# Substitutions in a nanobody designed against archaeal 50S ribosomal protein L30

Target, archaeal 50S ribosomal protein L30: MSKIAVVRIRGLTRIRGNFADILKMLNLNKKNSCVIIENTSSMIGRIKKVKDFVTWGEISDEIAALLEPRKKGKYYALCPPKGGFDRKGIKMPFNKKGALGYRGDKINDLLKRMI

Starting nanobody, numbered sequentially along the chain: QVQLVESGGSLVQPGGSLRLSCAASGRTSGIVLLGWFRQAPGKEREFVAAIIPSDGSINYADSAKGRFTLSRDNTKNTVYLQMNSLKPDDTAVYYCAALQRLPRPRPGYVEVYWGQGTQVTVSS

Folding the sequences together gives this model.
């Protein structure tokens, strides 16, 4: 069973309550928080509801182990990525050279820069 | 790039102790994480203990807390893992790993380096 890493990249203080509730249920309460979840259609559906605040993709076992020094209970408290986020910034989707949304196995490159 | 060489793995009885060392050589600048991971047969590689040089913090897996101590010598080129009260469940190949920021191929590039591993076996 593959695993999905979800990273919260927008930390706006004025988030609508329904999005805030979903982020809280995912343990994504702070900017640069990361969780690792099972790759199920149910969990992906939940992630998509907050797609404007997160990026996600299939994490390798190697990178999952390397996140462990940053673990705080049910989530990982990561650092801002060295070299910054993607060129179009944190308000644009990954398929348009931004940081948001699904990025497949490219999540591993981002996570290495956030440890 | 950094090169990592582990040593100190051995066969010990339950309740025994071992000290593993990891010598870092080559390019040692830019290290952002340095520590120990382990892999038992048929299991995924798992975190044991690591230092984050930027703030000097030392972090332990729950399985290591209270029994294992990570330390670094004054030269900052060698880290040690003192393992006490060893259990059969600690049997694994122990790997040293580093995350290193490199100037090439581009600014911000980070890469992972692993040592060859050292076998720790805990059995009577």
């Amino acid at each position: 069973m593959s695993k999905i890493a979800v990273v919260r990249i927008r930390g706006l203080t004025r988030i609508r309550g329904n999005f805030a509730d979903i982020l809280k249920m995912l343990n994504l309460n702070k900017k640069n928080s990361c969780v690792i979840i099972e790759n199920t259609s149910s969990m992906i559906g939940r992630i998509k509801k907050v797609k404007d605040f997160v990026t996600w993709g299939e994490i390798s076992d190697e990178i999952a182990a390397l996140l462990e020094p940053r673990k705080k209970g049910k989530y990982y408290a990561l650092c801002p990525p060295k070299g910054g986020f993607d060129r179009k910034g944190i308000k644009m989707p990954f398929n348009k050279k931004g940081a948001l949304g699904y990025r497949g196995d490219k999540i591993n490159d981002l996570l290495k820069r956030m440890i | 790039q950094v090169q990592l060489v582990e040593s100190g793995g051995s066969l010990v009885q339950p309740g025994g102790s071992l000290r593993l060392s990891c010598a870092a050589s080559g390019r040692t600048s830019g290290i952002v994480l340095l520590g120990w991971f382990r892999q038992a047969p048929g299991k995924e590689r798992e975190f044991v203990a690591a230092i984050i040089p930027s703030d000097g913090s030392i972090n332990y897996a729950d399985s290591a807390k209270g029994r294992f101590t990570l330390s670094r010598d004054n030269t900052k080129n060698t880290v040690y893992l003192q393992m006490n009260s060893l259990k059969p469940d600690d049997t694994a190949v122990y790997y040293c790993a580093a995350l290193q920021r490199l100037p090439r191929p581009r600014p911000g590039y980070v890469e992972v380096y692993w040592g060859q591993g050292t076998q720790v076996t805990v059995s009577s």

All structures and binding changes described here were computed, and none was measured experimentally.

## Round 1

The first substitution was S to A at position 54 in CDR2, where the serine had no stable target contact. The variant ranked far worse than its parent, the starting design. A54 made no stable contact either, while binder W114 lost target L66 and binder R101 gained target K82. The serine hydroxyl may have supported the loop's shape.

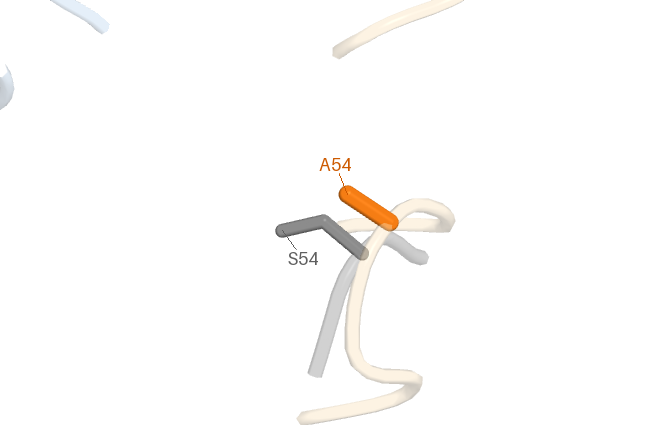
S to A at position 54, with no target residue near enough to draw; close-ups show the old side chain in gray, the new in orange and target residues in blue. Each close-up shows one of several predicted models, with close polar atoms joined by dashes; the discussion ignores those that don't recur across predictions.

## Round 2

In CDR3, P to R at position 107 replaced a proline with no lasting target contact. Predicted binding was greatly reduced. R107 found no steady partner, although binder L99, R101 and V112 gained contacts with target L66, K82 and E62, respectively. These gains did not explain the decline.

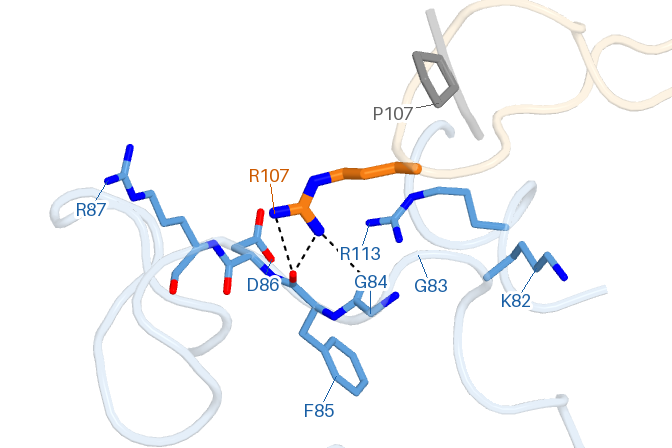
P to R at position 107, with the old binder overlaid on the new pose, near target K82 to R87 and R113.

## Round 3

Binder N59 in CDR2 had packed against target P69. The substitution N to S at position 59 was predicted to be harmful. S59 held no stable contact, binder I52 left target R70, and binder E44 lost its salt bridge to target K3. Serine may have been too short to stand in for the asparagine amide.

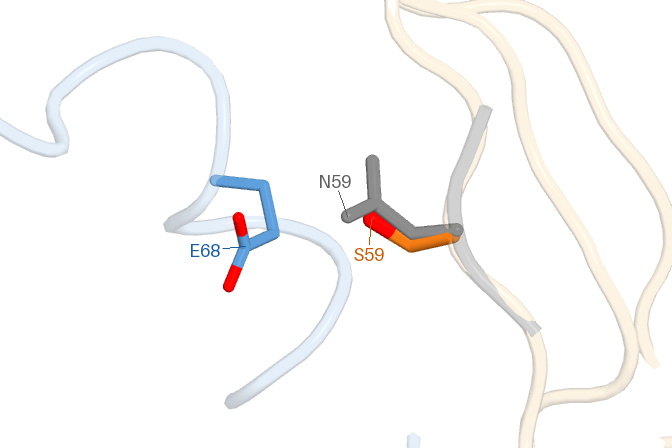
N to S at position 59, with the old binder overlaid on the new pose, near target E68.

## Round 4

The substitution L to F at position 99 enlarged a CDR3 residue that had rested on target I115. It ranked worse. The pose shifted, placing F99 against target A65 and E68; binder W114 lost its hydrogen bond and packing with target E62, and the salt bridge from binder E44 to target K3 disappeared. The ring was probably too bulky for the leucine's place.

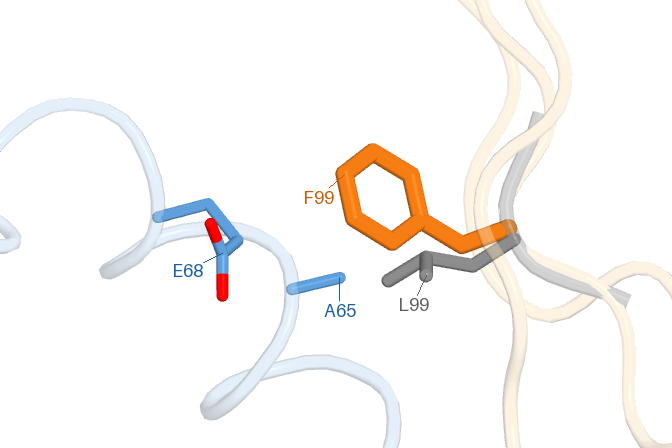
L to F at position 99, with the old binder overlaid on the new pose, near target A65 and E68.

## Round 5

Next came D to E at position 55, a CDR2 site without a persistent target contact. Predicted binding improved, and the variant became the parent. E55 formed a salt bridge with target R70. One extra methylene group apparently brought the same negative charge within reach of the arginine.

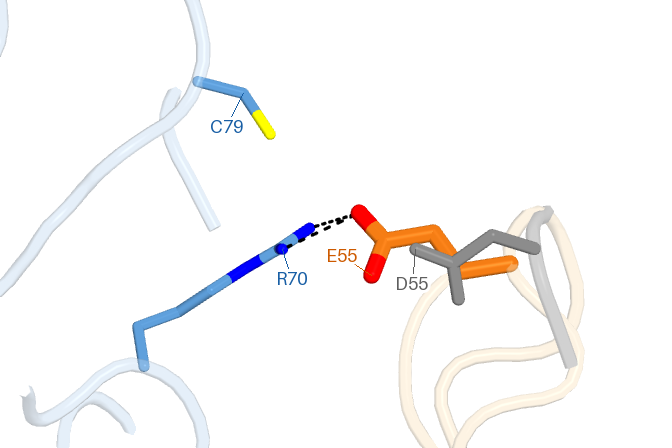
D to E at position 55, with target R70 and C79.

## Round 6

Binder R106 in CDR3 had no regular partner on the target. With R to H at position 106, predicted binding was essentially unchanged, and the parent was retained. H106 also lacked stable contacts, suggesting that neither side chain contributed much.

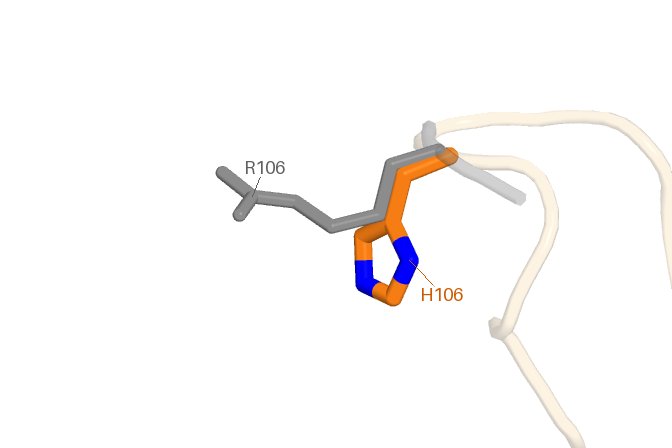
R to H at position 106, with no target residue near enough to draw.

## Round 7

The substitution V to P at position 110 altered a CDR3 residue lying against target K112 and R113. It was predicted to be harmless but brought no advantage and was not kept. P110 preserved both contacts, and binder V112 gained target E62. Either small nonpolar residue seemed able to cover these long basic side chains.

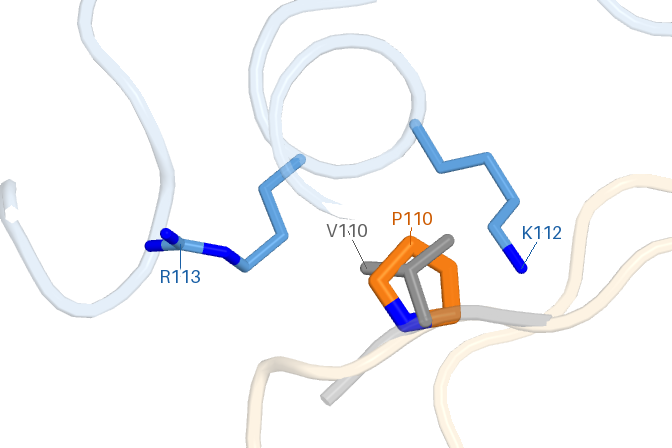
V to P at position 110, with target K112 and R113.

## Round 8

Binder V112 in CDR3 had packed against target L66. The variant with V to T at position 112 ranked worse than the parent. T112 still touched target L66, but it is close to valine in shape and carries a hydroxyl in place of a methyl, so the likely cost was polarity beside a hydrophobic partner.

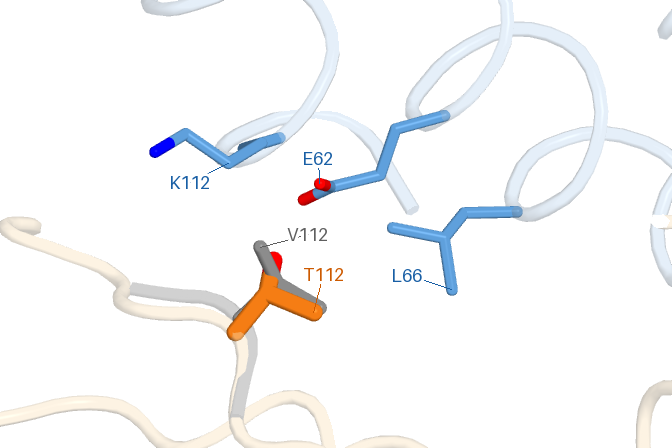
V to T at position 112, with target E62, L66 and K112.

## Round 9

In the current parent, binder L99 contacted target K112 and I115. The substitution L to W at position 99 was predicted to be very harmful. The complex could no longer be modelled with confidence, so no new contacts could be assigned. Together with round 4, this suggested too little room for an aromatic ring.

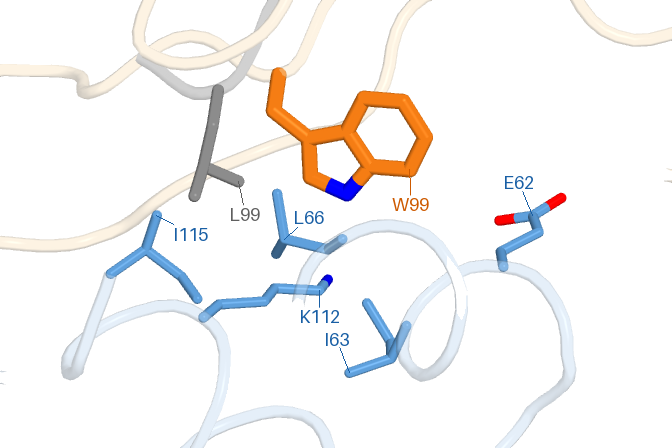
L to W at position 99, with target E62, I63, L66, K112 and I115.

## Round 10

In CDR1, L to K at position 33 replaced a leucine that sat against target P69. Predicted binding fell sharply, and no reliable binding arrangement emerged. A charged amine was probably a poor match for the nonpolar proline ring, and target R70 may have added repulsion.

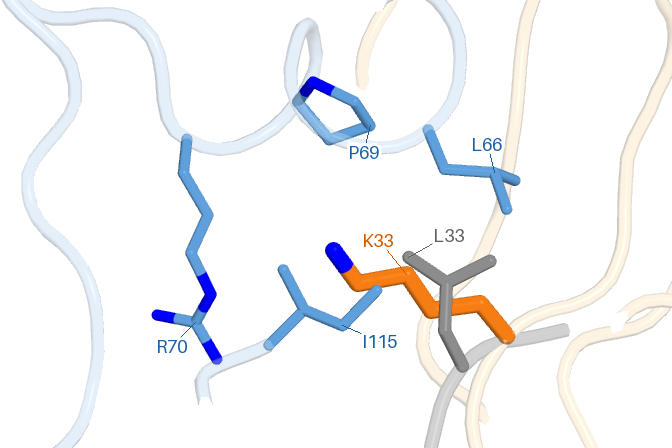
L to K at position 33, with target L66, P69, R70 and I115.

## Round 11

The substitution N to L at position 59 revisited the asparagine beside target P69. The variant ranked far worse. L59 kept that contact, but binder I52 lost target R70. Since leucine is only a little larger than asparagine, the result suggested a role for the polar amide.

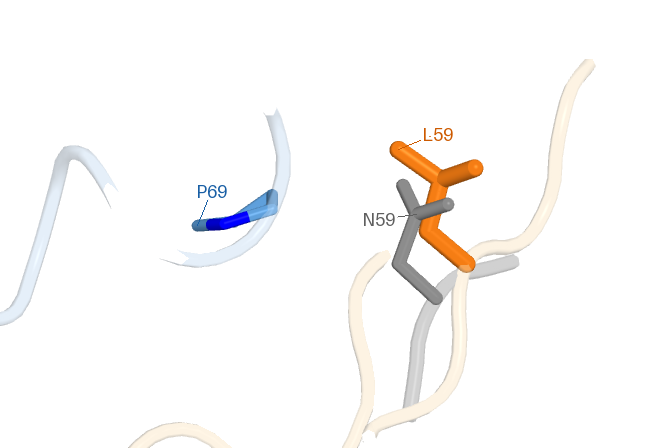
N to L at position 59, with target P69.

## Round 12

With V to I at position 112, the binder residue touching target L66 grew by one carbon. The ranking hardly moved, and valine was retained. I112 reached target E62 and K112 as well as L66. In light of round 8, nonpolar character appeared to matter more than added reach.

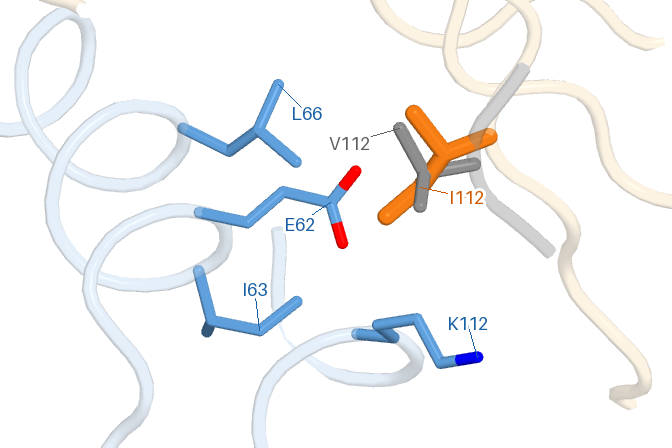
V to I at position 112, with target E62, I63, L66 and K112.

## Round 13

Binder I52 in CDR2 had leaned on target R70. The substitution I to Y at position 52 was predicted to be neutral and was not adopted. Y52 packed against target P69, R70 and I115 and hydrogen-bonded to R70, while binder N59 gained a hydrogen bond to the target P69 backbone. Binder L99 lost target K112, which may have offset these gains.

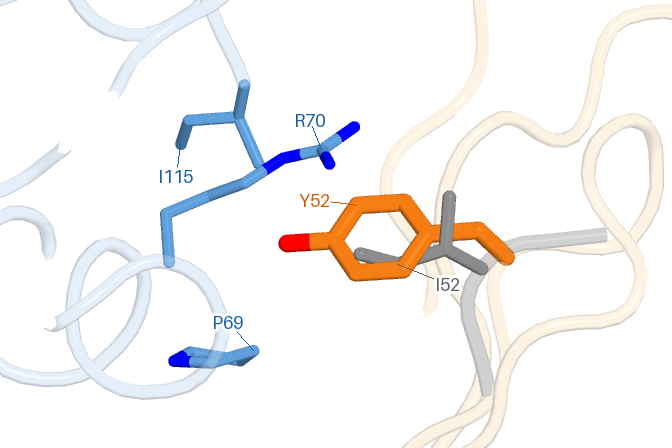
I to Y at position 52, with target P69, R70 and I115.

## Round 14

The substitution A to I at position 50 enlarged a CDR2 residue that had only grazed target P69. Predicted binding was strongly reduced. I50 packed against that proline, but binder L33, I52 and V110 lost target P69, R70 and R113, respectively, although V110 gained a backbone hydrogen bond to target K112. The larger side chain probably crowded its neighbors off the target.

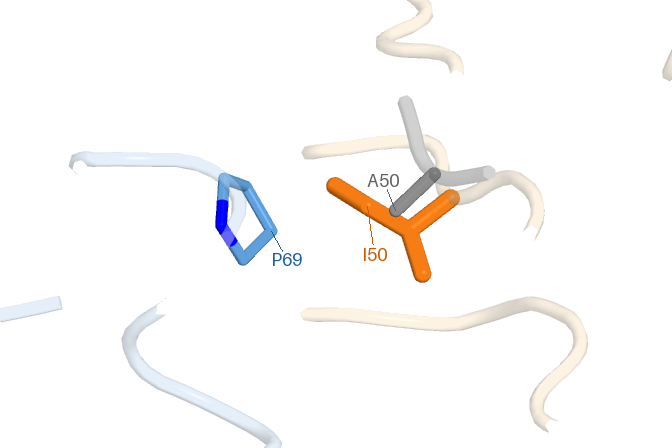
A to I at position 50, with target P69.

## Round 15

The substitution P to R at position 107 was repeated in the parent carrying E55, where the proline lightly brushed target G83. This time it ranked better and was carried forward. R107 again had no stable contact, leaving the gain unexplained. The contrast with round 2 could reflect dependence on binder position 55 or variability in the predictions.

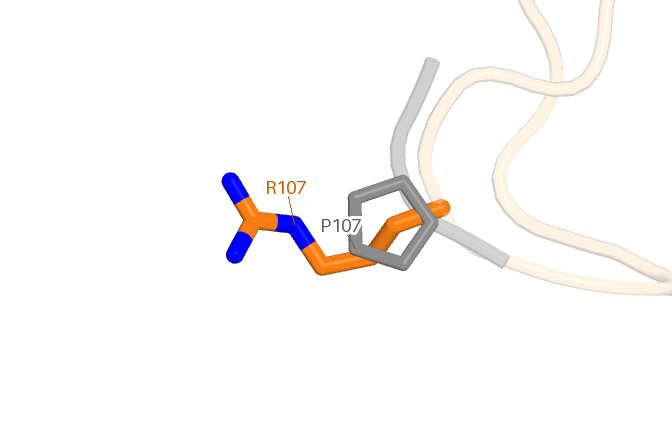
P to R at position 107, with no target residue near enough to draw.

## Round 16

Binder Y109 in CDR3 had no sustained target contact. The substitution Y to G at position 109 was predicted to be helpful, and the variant became the parent. G109 made only marginal contact with target R113. Removing the ring or freeing the backbone may have let the loop settle, but the contacts did not establish a cause.

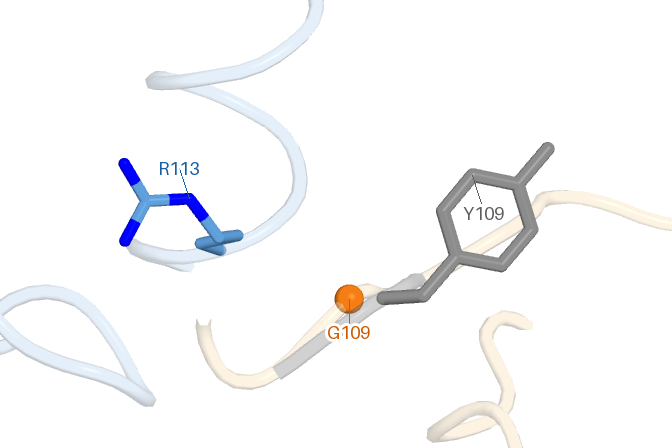
Y to G at position 109, with target R113.

## Round 17

In CDR3, G to P at position 108 replaced a glycine in glancing contact with target K82, G83 and R113. Predicted binding stayed about the same, and the parent was kept. P108 packed against target G83, and the loop apparently tolerated a stiffer backbone here.

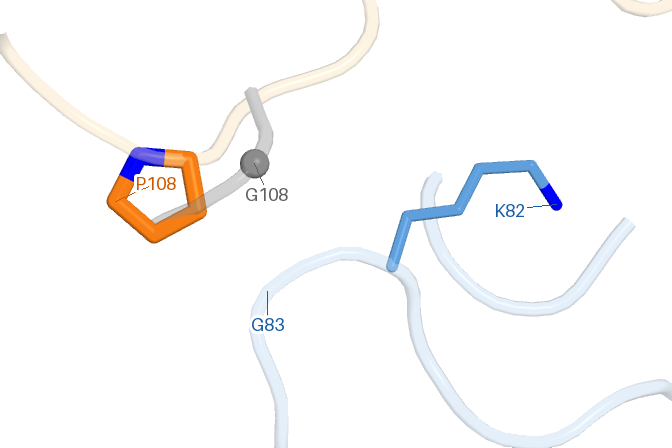
G to P at position 108, with target K82 and G83.

## Round 18

The substitution N to F at position 59 put an aromatic ring in place of the amide next to target P69. The variant ranked far below the parent. F59 still packed against the proline. As with leucine, that contact alone seemed insufficient, and the results with all three replacements pointed to asparagine's combination of size and polarity.

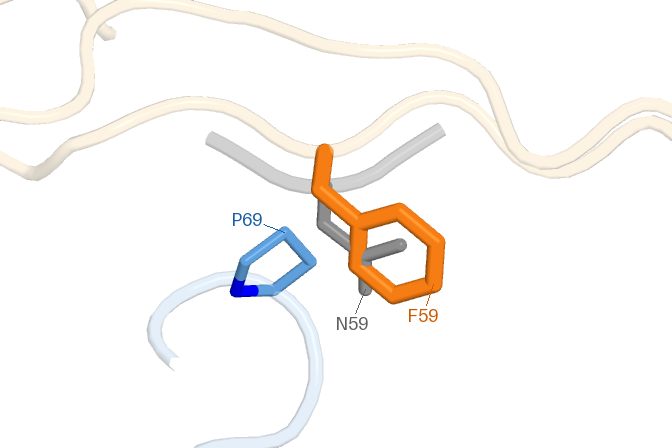
N to F at position 59, with target P69.

## Round 19

Binder R101 in CDR3 had lain against target K82. After R to P at position 101, predicted binding was largely unchanged, and the substitution was not kept. P101 maintained the contact, suggesting that it did not require arginine's charge or length.

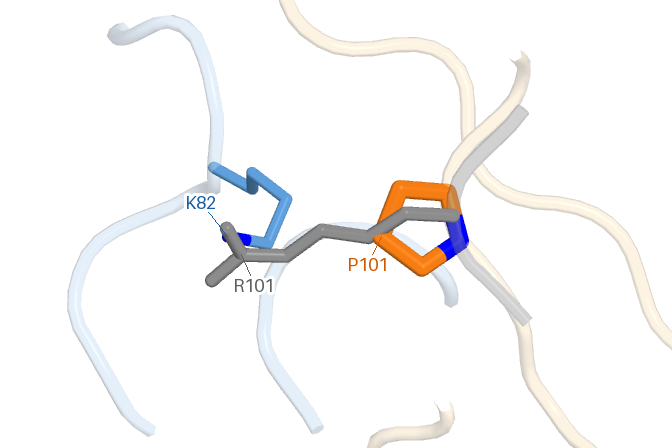
R to P at position 101, with target K82.

## Final design and target preferences

The best design came from round 16 and carried D to E at position 55, P to R at position 107 and Y to G at position 109. It ranked far better than the starting design, and its interface was predicted with confidence.

Final nanobody: QVQLVESGGSLVQPGGSLRLSCAASGRTSGIVLLGWFRQAPGKEREFVAAIIPSEGSINYADSAKGRFTLSRDNTKNTVYLQMNSLKPDDTAVYYCAALQRLPRPRRGGVEVYWGQGTQVTVSS

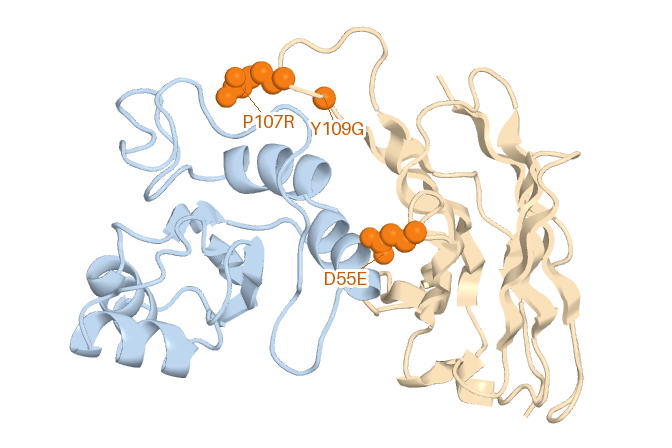
The final complex, with the target in pale blue, the binder in pale orange and side chains that differ from the start as orange spheres.

The predictions favored largely nonpolar packing on the target's helical residues. Binder L33, F47 and N59 gathered around target P69, while binder F37, V112 and W114 covered target L66 and binder L99 met target I115. Polar links ran from binder E55, E111 and W114 to target R70, K112 and E62, respectively. Binder positions 37, 47, 111 and 114 were not varied, so their requirements remained untested.

Within the binder, the predictions favored leucine at 33 and 99, a small residue at 50, asparagine at 59, valine or isoleucine at 112, and an acid at 55 long enough to reach target R70. Serine at 54, glycine at 109 and, only alongside E55, arginine at 107 were also preferred, for reasons the contacts left unclear. Binder positions 52, 101, 106, 108 and 110 tolerated the single alternatives tried. The predictions argued against added bulk at 50 or 99, a positive charge at 33, a hydroxyl at 112, and a shorter or hydrophobic residue at 59, even when the substitution kept or added a contact.